The site on this DUF1573 domain-containing protein from Reichenbachiella poses a problem of mixed chemistry. Leucines, valines and proline lie among lysines, a glutamate and exposed backbone, largely in loops, so a binder must cover greasy surface without stranding polar groups.

Target sequence: MKNVILALGLIVALSAFHMTKENSFVWAKTLHNYGQIKQGVPVSTSFDFVNDGDVPLLILSAKASCGCTVADYTKGEIKPGEKGHVRTTYNAAKTGSFQKSITVQPSVGAPVQLMIKGEVIQ

Starting binder, a nanobody (VHH): EVQLVESGGGLVQAGGSLRLSCAASGSTISGKFMGWYRQAPGKQRVVVASISSTGVTAYSNSVKGRFTISRDNAKNTVYLQMNSLKPEDTAVYYCWLLTESGTMYWGQGTQVTVSS

Residues are numbered sequentially along each chain, not by an antibody scheme. All structures and outcomes here are model predictions, and experiments might show something different.

At the outset, the binder's Phe33 in CDR1 lay against the target's Pro56, Leu57, Leu58 and Glu77. CDR2 covered target Val55, Pro56 and Val108, while Trp96 in CDR3 met target Leu58, Leu60 and Ser107. Each step mutated the best design so far and was compared with it.

## Step 1: Position 102

The G102H variant's predicted affinity for the target increased. This CDR3 glycine had made no lasting contact, whereas histidine rested against the target's Lys75 and Gly76. Adding a side chain probably extended the interface onto that loop. The mutation was carried forward.

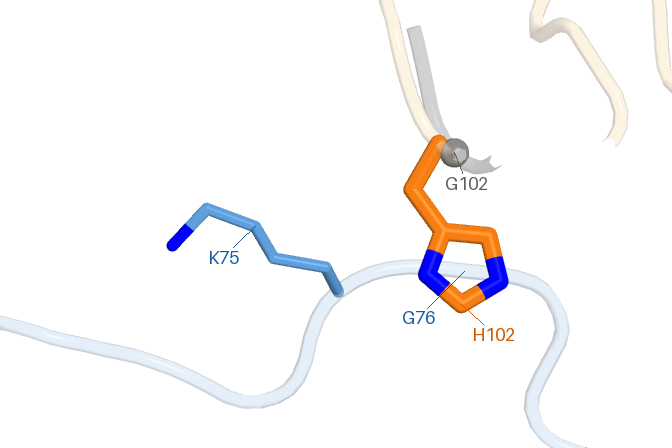
G102H beside target Lys75 and Gly76, with the old side chain gray, the new one orange and target residues blue. Only one of the repeated predictions is pictured each time, with dashes for its possible hydrogen bonds; the discussion ignores those that don't recur across predictions.

## Step 2: CDR1 and CDR2

Consider F33I, V56P, A58D and Y59K together. Predicted affinity fell sharply, and no reliable bound arrangement emerged. Binder Ala58 had touched the target's Val55 and Val108, an awkward setting for aspartate's charge, but any of the mutations could have contributed.

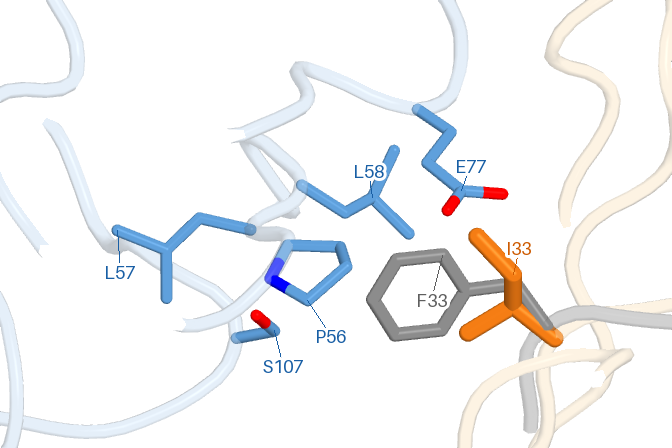
F33I laid onto the earlier pose, with target Pro56, Leu57, Leu58 and Glu77.

## Step 3: CDR2 and CDR3

Following S50A, S52G, Y59W and H102Y, the complex showed severely impaired predicted binding. Binder Ser52 had met target Pro56, and His102 the target's Lys75 loop, while Ser50 and Tyr59 only grazed the site. The variant's placement was too uncertain to reveal a cause.

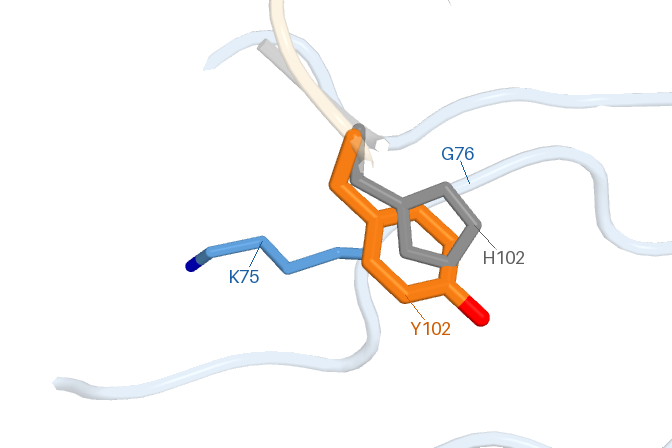
H102Y near target Lys75 and Gly76.

## Step 4: All three CDRs

With F33Y, S53A, Y59N and W96L, predicted affinity decreased greatly, leaving no trustworthy pose. Alanine cannot make binder Ser53's side-chain hydrogen bond to target Glu77, and leucine offers less surface than tryptophan. Either might have mattered.

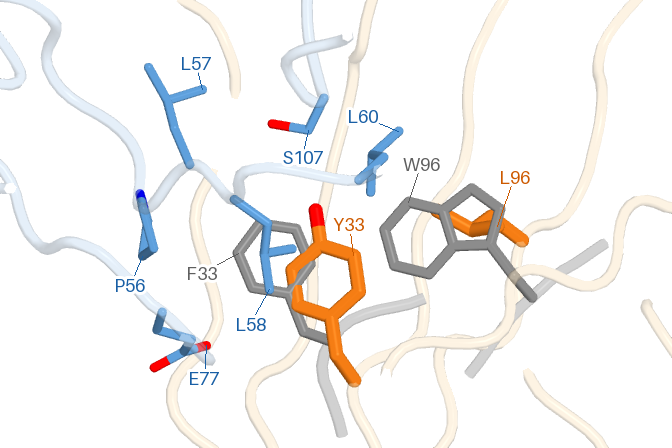
F33Y and W96L with target Pro56, Leu58, Leu60 and Glu77.

## Step 5: Positions 33, 50, 52 and 102

Take F33T, S50L, S52R and H102L. Modelled affinity was much lower, and the binder could not be placed dependably. Its Phe33 and Ser52 had both touched target Pro56, so losing the ring while adding a long, charged arginine may have spoiled that fit.

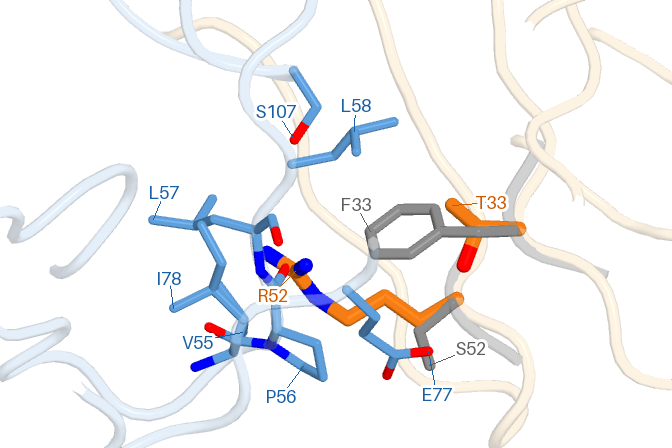
S52R and F33T laid onto the earlier pose, with target Val55, Pro56, Leu58 and Glu77.

## Step 6: Position 33

Following F33P, predicted binding was impaired. Proline still touched the target's Leu58 and Glu77 but no longer reached Pro56 or Leu57, and binder Ala58 lost target Val55. A new backbone hydrogen bond from binder Ser53 to target Glu77 apparently did not repay the lost nonpolar packing.

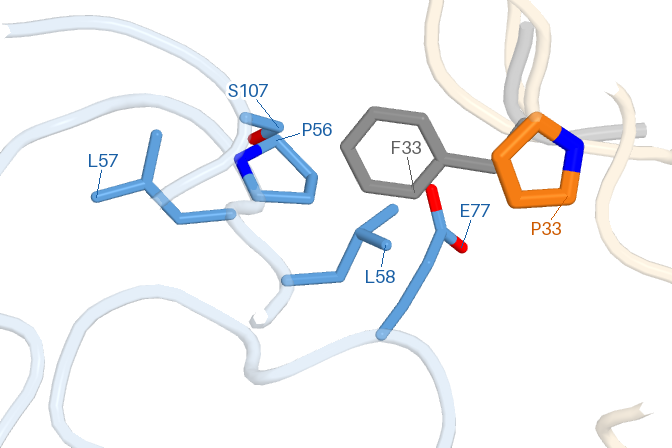
F33P with target Pro56, Leu57, Leu58 and Glu77.

## Step 7: Positions 56, 57, 99 and 104

The variant carrying V56L, T57A, T99D and M104L had decreased predicted affinity. Binder Leu56 kept valine's contacts with target Val55 and Pro56, Ala57 still grazed target Val55, and Asp99 made no steady contact. Binder position 104 switched from target Leu58 to Leu60. Binder Ala58 lost target Val55, perhaps because the larger Leu56 crowded that corner.

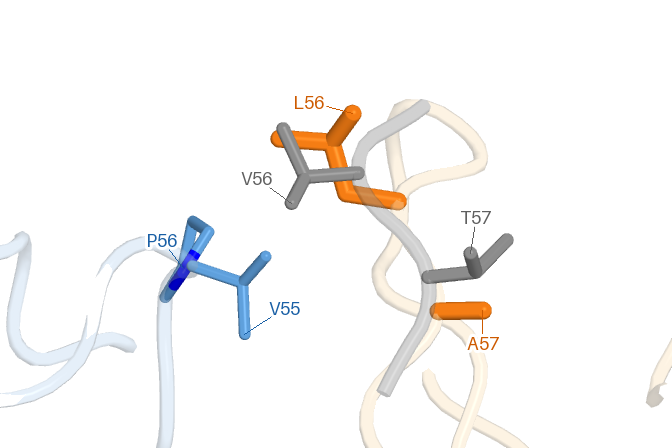
V56L and T57A beside target Val55 and Pro56.

## Step 8: Position 98

Consider L98V, in CDR3. Computed affinity was neither raised nor lowered appreciably. The shorter valine kept target Leu58 but lost Gly76, and binder Trp96 lost target Leu58. Binder His102 left target Gly76, gaining Tyr73 and a hydrogen bond to the Ile59 backbone. These changes may have balanced out, and leucine was retained.

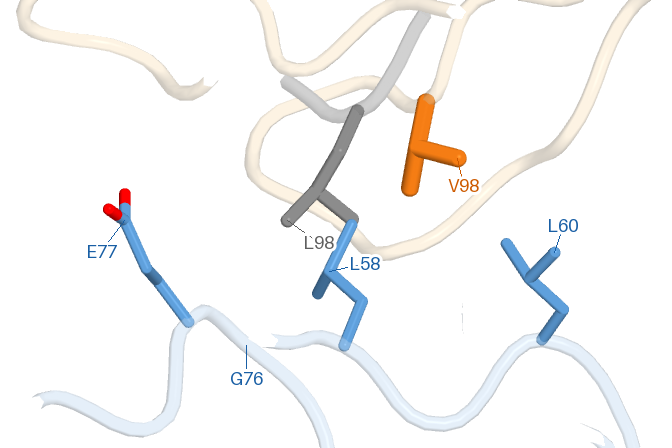
L98V with target Leu58, Leu60 and Gly76.

## Step 9: Position 33

Following F33Y alone, predicted binding was essentially unchanged. Tyrosine kept target Leu58 and Glu77, hydrogen-bonding to the latter, but gave up Pro56 and Leu57. The binder shifted, losing its Ser53 bond to target Glu77 and gaining bonds to the backbone of target Ser107 and Gly109. This looked like an even trade, and phenylalanine stayed.

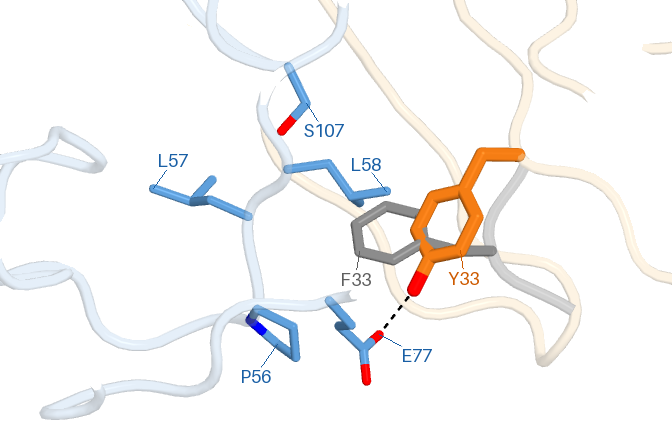
F33Y with target Pro56, Leu57, Leu58 and Glu77.

## Step 10: Positions 50, 53, 59 and 96

With S50V, S53G, Y59F and W96Y, expected affinity dropped steeply, and no convincing complex formed in the model. As in step 4, the binder lost both the hydroxyl that bonded to target Glu77 and the indole covering target Leu58 and Leu60, so their effects could not be separated.

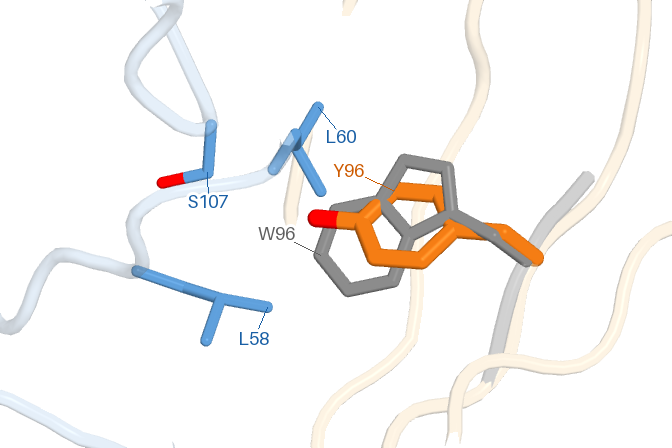
W96Y laid onto the earlier pose, with target Leu58, Leu60 and Ser107.

## Step 11: Position 33

Take F33H. Predicted affinity stayed about level. Histidine packed only against target Leu58, and the binder again shifted, loosening CDR2's contacts while framework Arg45 and Val47 formed hydrogen bonds to target Gln105 and Gly109, respectively. Those gains seemed to compensate, but the mutation was not kept.

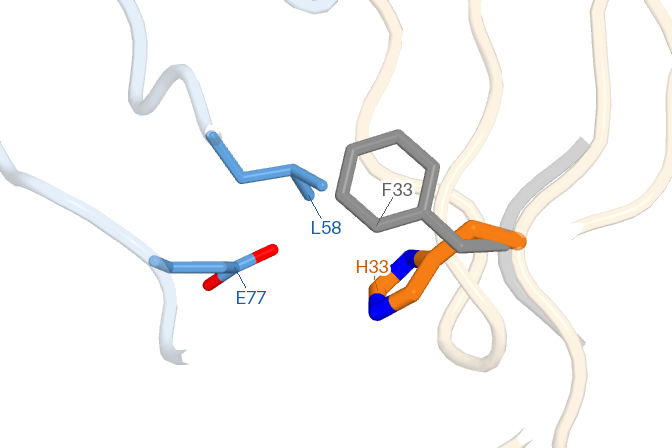
F33H with target Leu58 and Glu77, the old binder laid onto the new pose.

## Step 12: Positions 33, 52, 53 and 58

Following F33A, S52P, S53V and A58L, predicted binding was badly impaired, with no credible pose. All four binder positions had touched the target, between them covering Val55 through Leu58, Glu77 and Val108. Reshaping so much of the contact surface probably exceeded what it could accommodate.

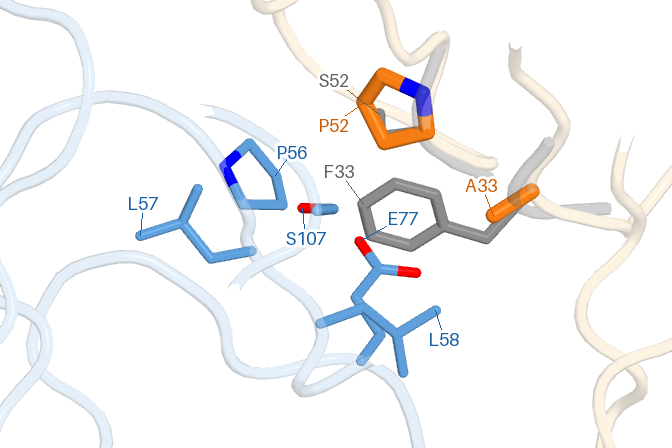
F33A and S52P laid onto the earlier pose, with target Pro56, Leu57, Leu58 and Glu77.

## Step 13: Position 96

The W96F variant's predicted affinity decreased greatly. Tryptophan had spanned the target's Leu58, Leu60 and Ser107, whereas phenylalanine reached only Leu60. New framework contacts with target Gly109 and Pro111 did not rescue it. This single mutation suggested that the indole's breadth mattered, beyond its being aromatic.

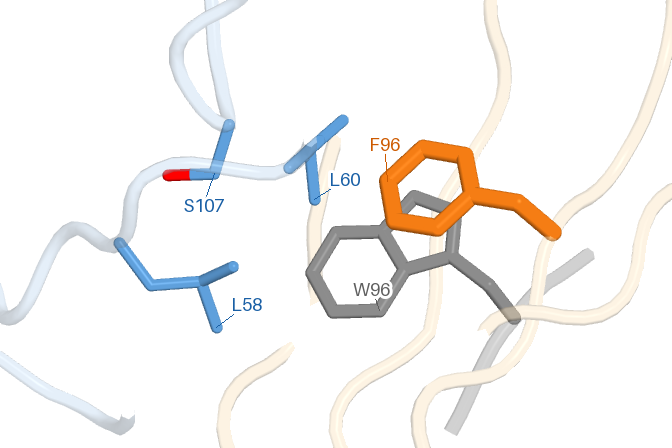
W96F with target Leu58, Leu60 and Ser107.

## Step 14: Position 56

Consider V56G. Modelled affinity was lowered. Valine had packed against target Val55 and Pro56, but glycine only brushed Val55. Binder Ala58 also lost target Val55, and Trp96 lost target Leu58 and Ser107, suggesting that the valine helped seat the wider interface.

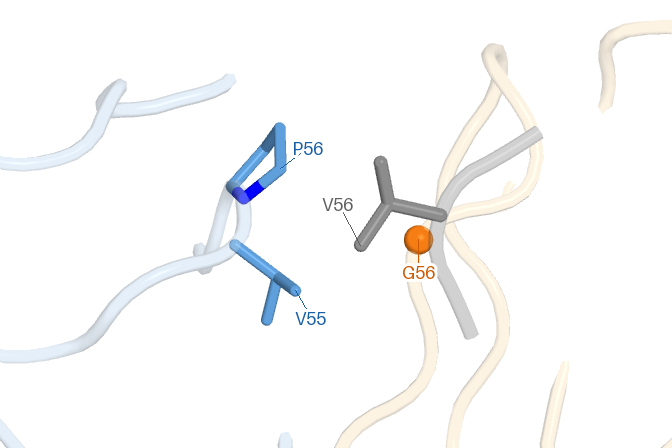
V56G beside target Val55 and Pro56.

## Step 15: Position 58

Following A58L, predicted binding was severely impaired. Leucine touched the same target residues as alanine, Val55 and Val108, but the pose moved. Binder Phe33 and Ser52 both lost target Pro56, and Phe33 also lost target Leu57. The extra bulk probably acted as a wedge, despite suiting the nonpolar surroundings.

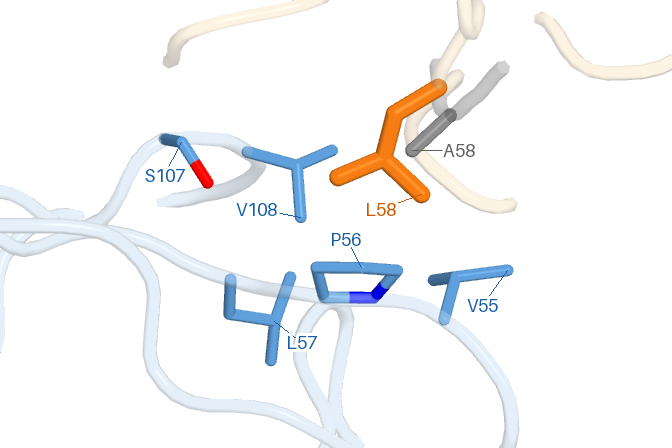
A58L with target Val55, Pro56 and Val108.

## Step 16: Positions 55, 57, 99 and 104

The variant combining G55D, T57A, T99D and M104L had increased predicted affinity, and all four mutations were carried forward. Neither new aspartate made steady contact, binder Ala57 grazed target Val55 as threonine had, and position 104 moved from target Leu58 to Leu60.

Step 7 shared three of these mutations but had V56L in place of G55D. Keeping Val56, adding Asp55, or both could therefore account for the difference. The contacts alone did not explain the gain.

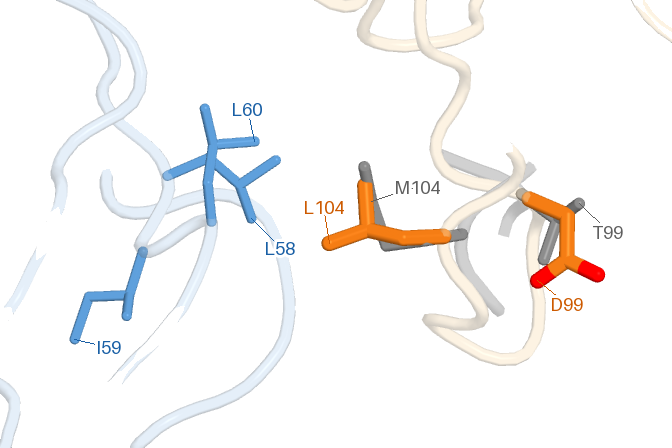
M104L and T99D with target Leu58, Ile59 and Leu60.

## Step 17: Positions 33, 52, 53 and 104

Take F33S, S52A, S53A and L104M. Predicted affinity was far lower. Binder Ser33 merely skimmed target Leu58, Ala52 met target Glu77 instead of Pro56, and Ala53 could not keep serine's hydrogen bond to Glu77. Binder Met104 still touched target Leu60, so the losses around CDR1 and CDR2 seemed the likelier cause.

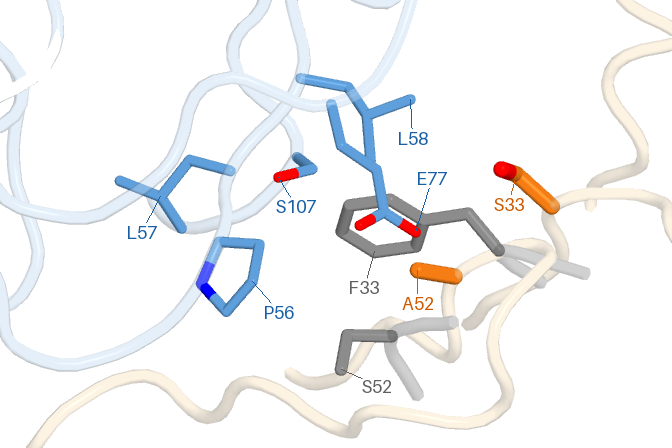
F33S and S52A with target Pro56, Leu57, Leu58 and Glu77.

## What this target wants

The best design overall came from step 16 and carried G55D, T57A, T99D, G102H and M104L. Its predicted binding was far better than the starting nanobody's, with a confidently modelled interface.

Final sequence: EVQLVESGGGLVQAGGSLRLSCAASGSTISGKFMGWYRQAPGKQRVVVASISSTDVAAYSNSVKGRFTISRDNAKNTVYLQMNSLKPEDTAVYYCWLLDESHTLYWGQGTQVTVSS

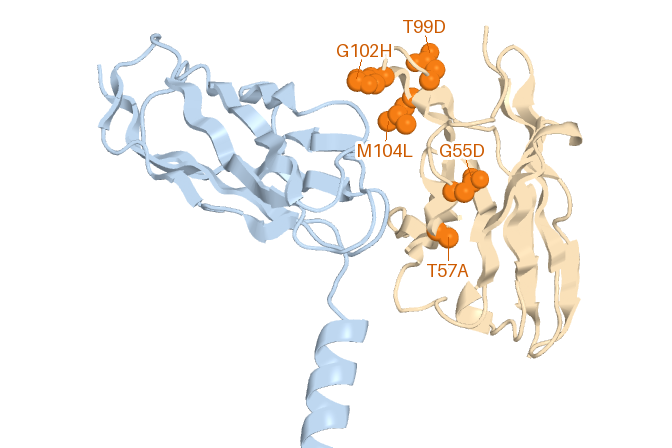
The final complex, with the target pale blue, the binder pale orange and side chains that differ from the start as orange spheres.

The predictions favor an aromatic core. Binder position 96 called for tryptophan across target Leu58 and Leu60. Position 33 accepted phenylalanine, tyrosine or histidine, though the last two shifted the pose. Against target Val55, the preferred side chains were modest and nonpolar: valine at binder position 56 and alanine at 58.

Around that core, the models favor histidine over glycine at 102, reaching target Lys75 and Gly76, and accept leucine or valine at 98. The final binder also used Ser52 against target Pro56, Ser53 to hydrogen-bond with target Glu77, and Leu104 and Trp106 against target Leu60. Its framework Val47 and Ser60 met the target's Gly109 loop. None of these supporting residues was mutated alone, nor was binder Arg45, whose positive charge remained close to target Lys63.

The predictions argue against shrinking Trp96, losing the aromatic ring at 33, stripping away the side chain at 56, adding bulk at 58, or replacing several contacting residues at once.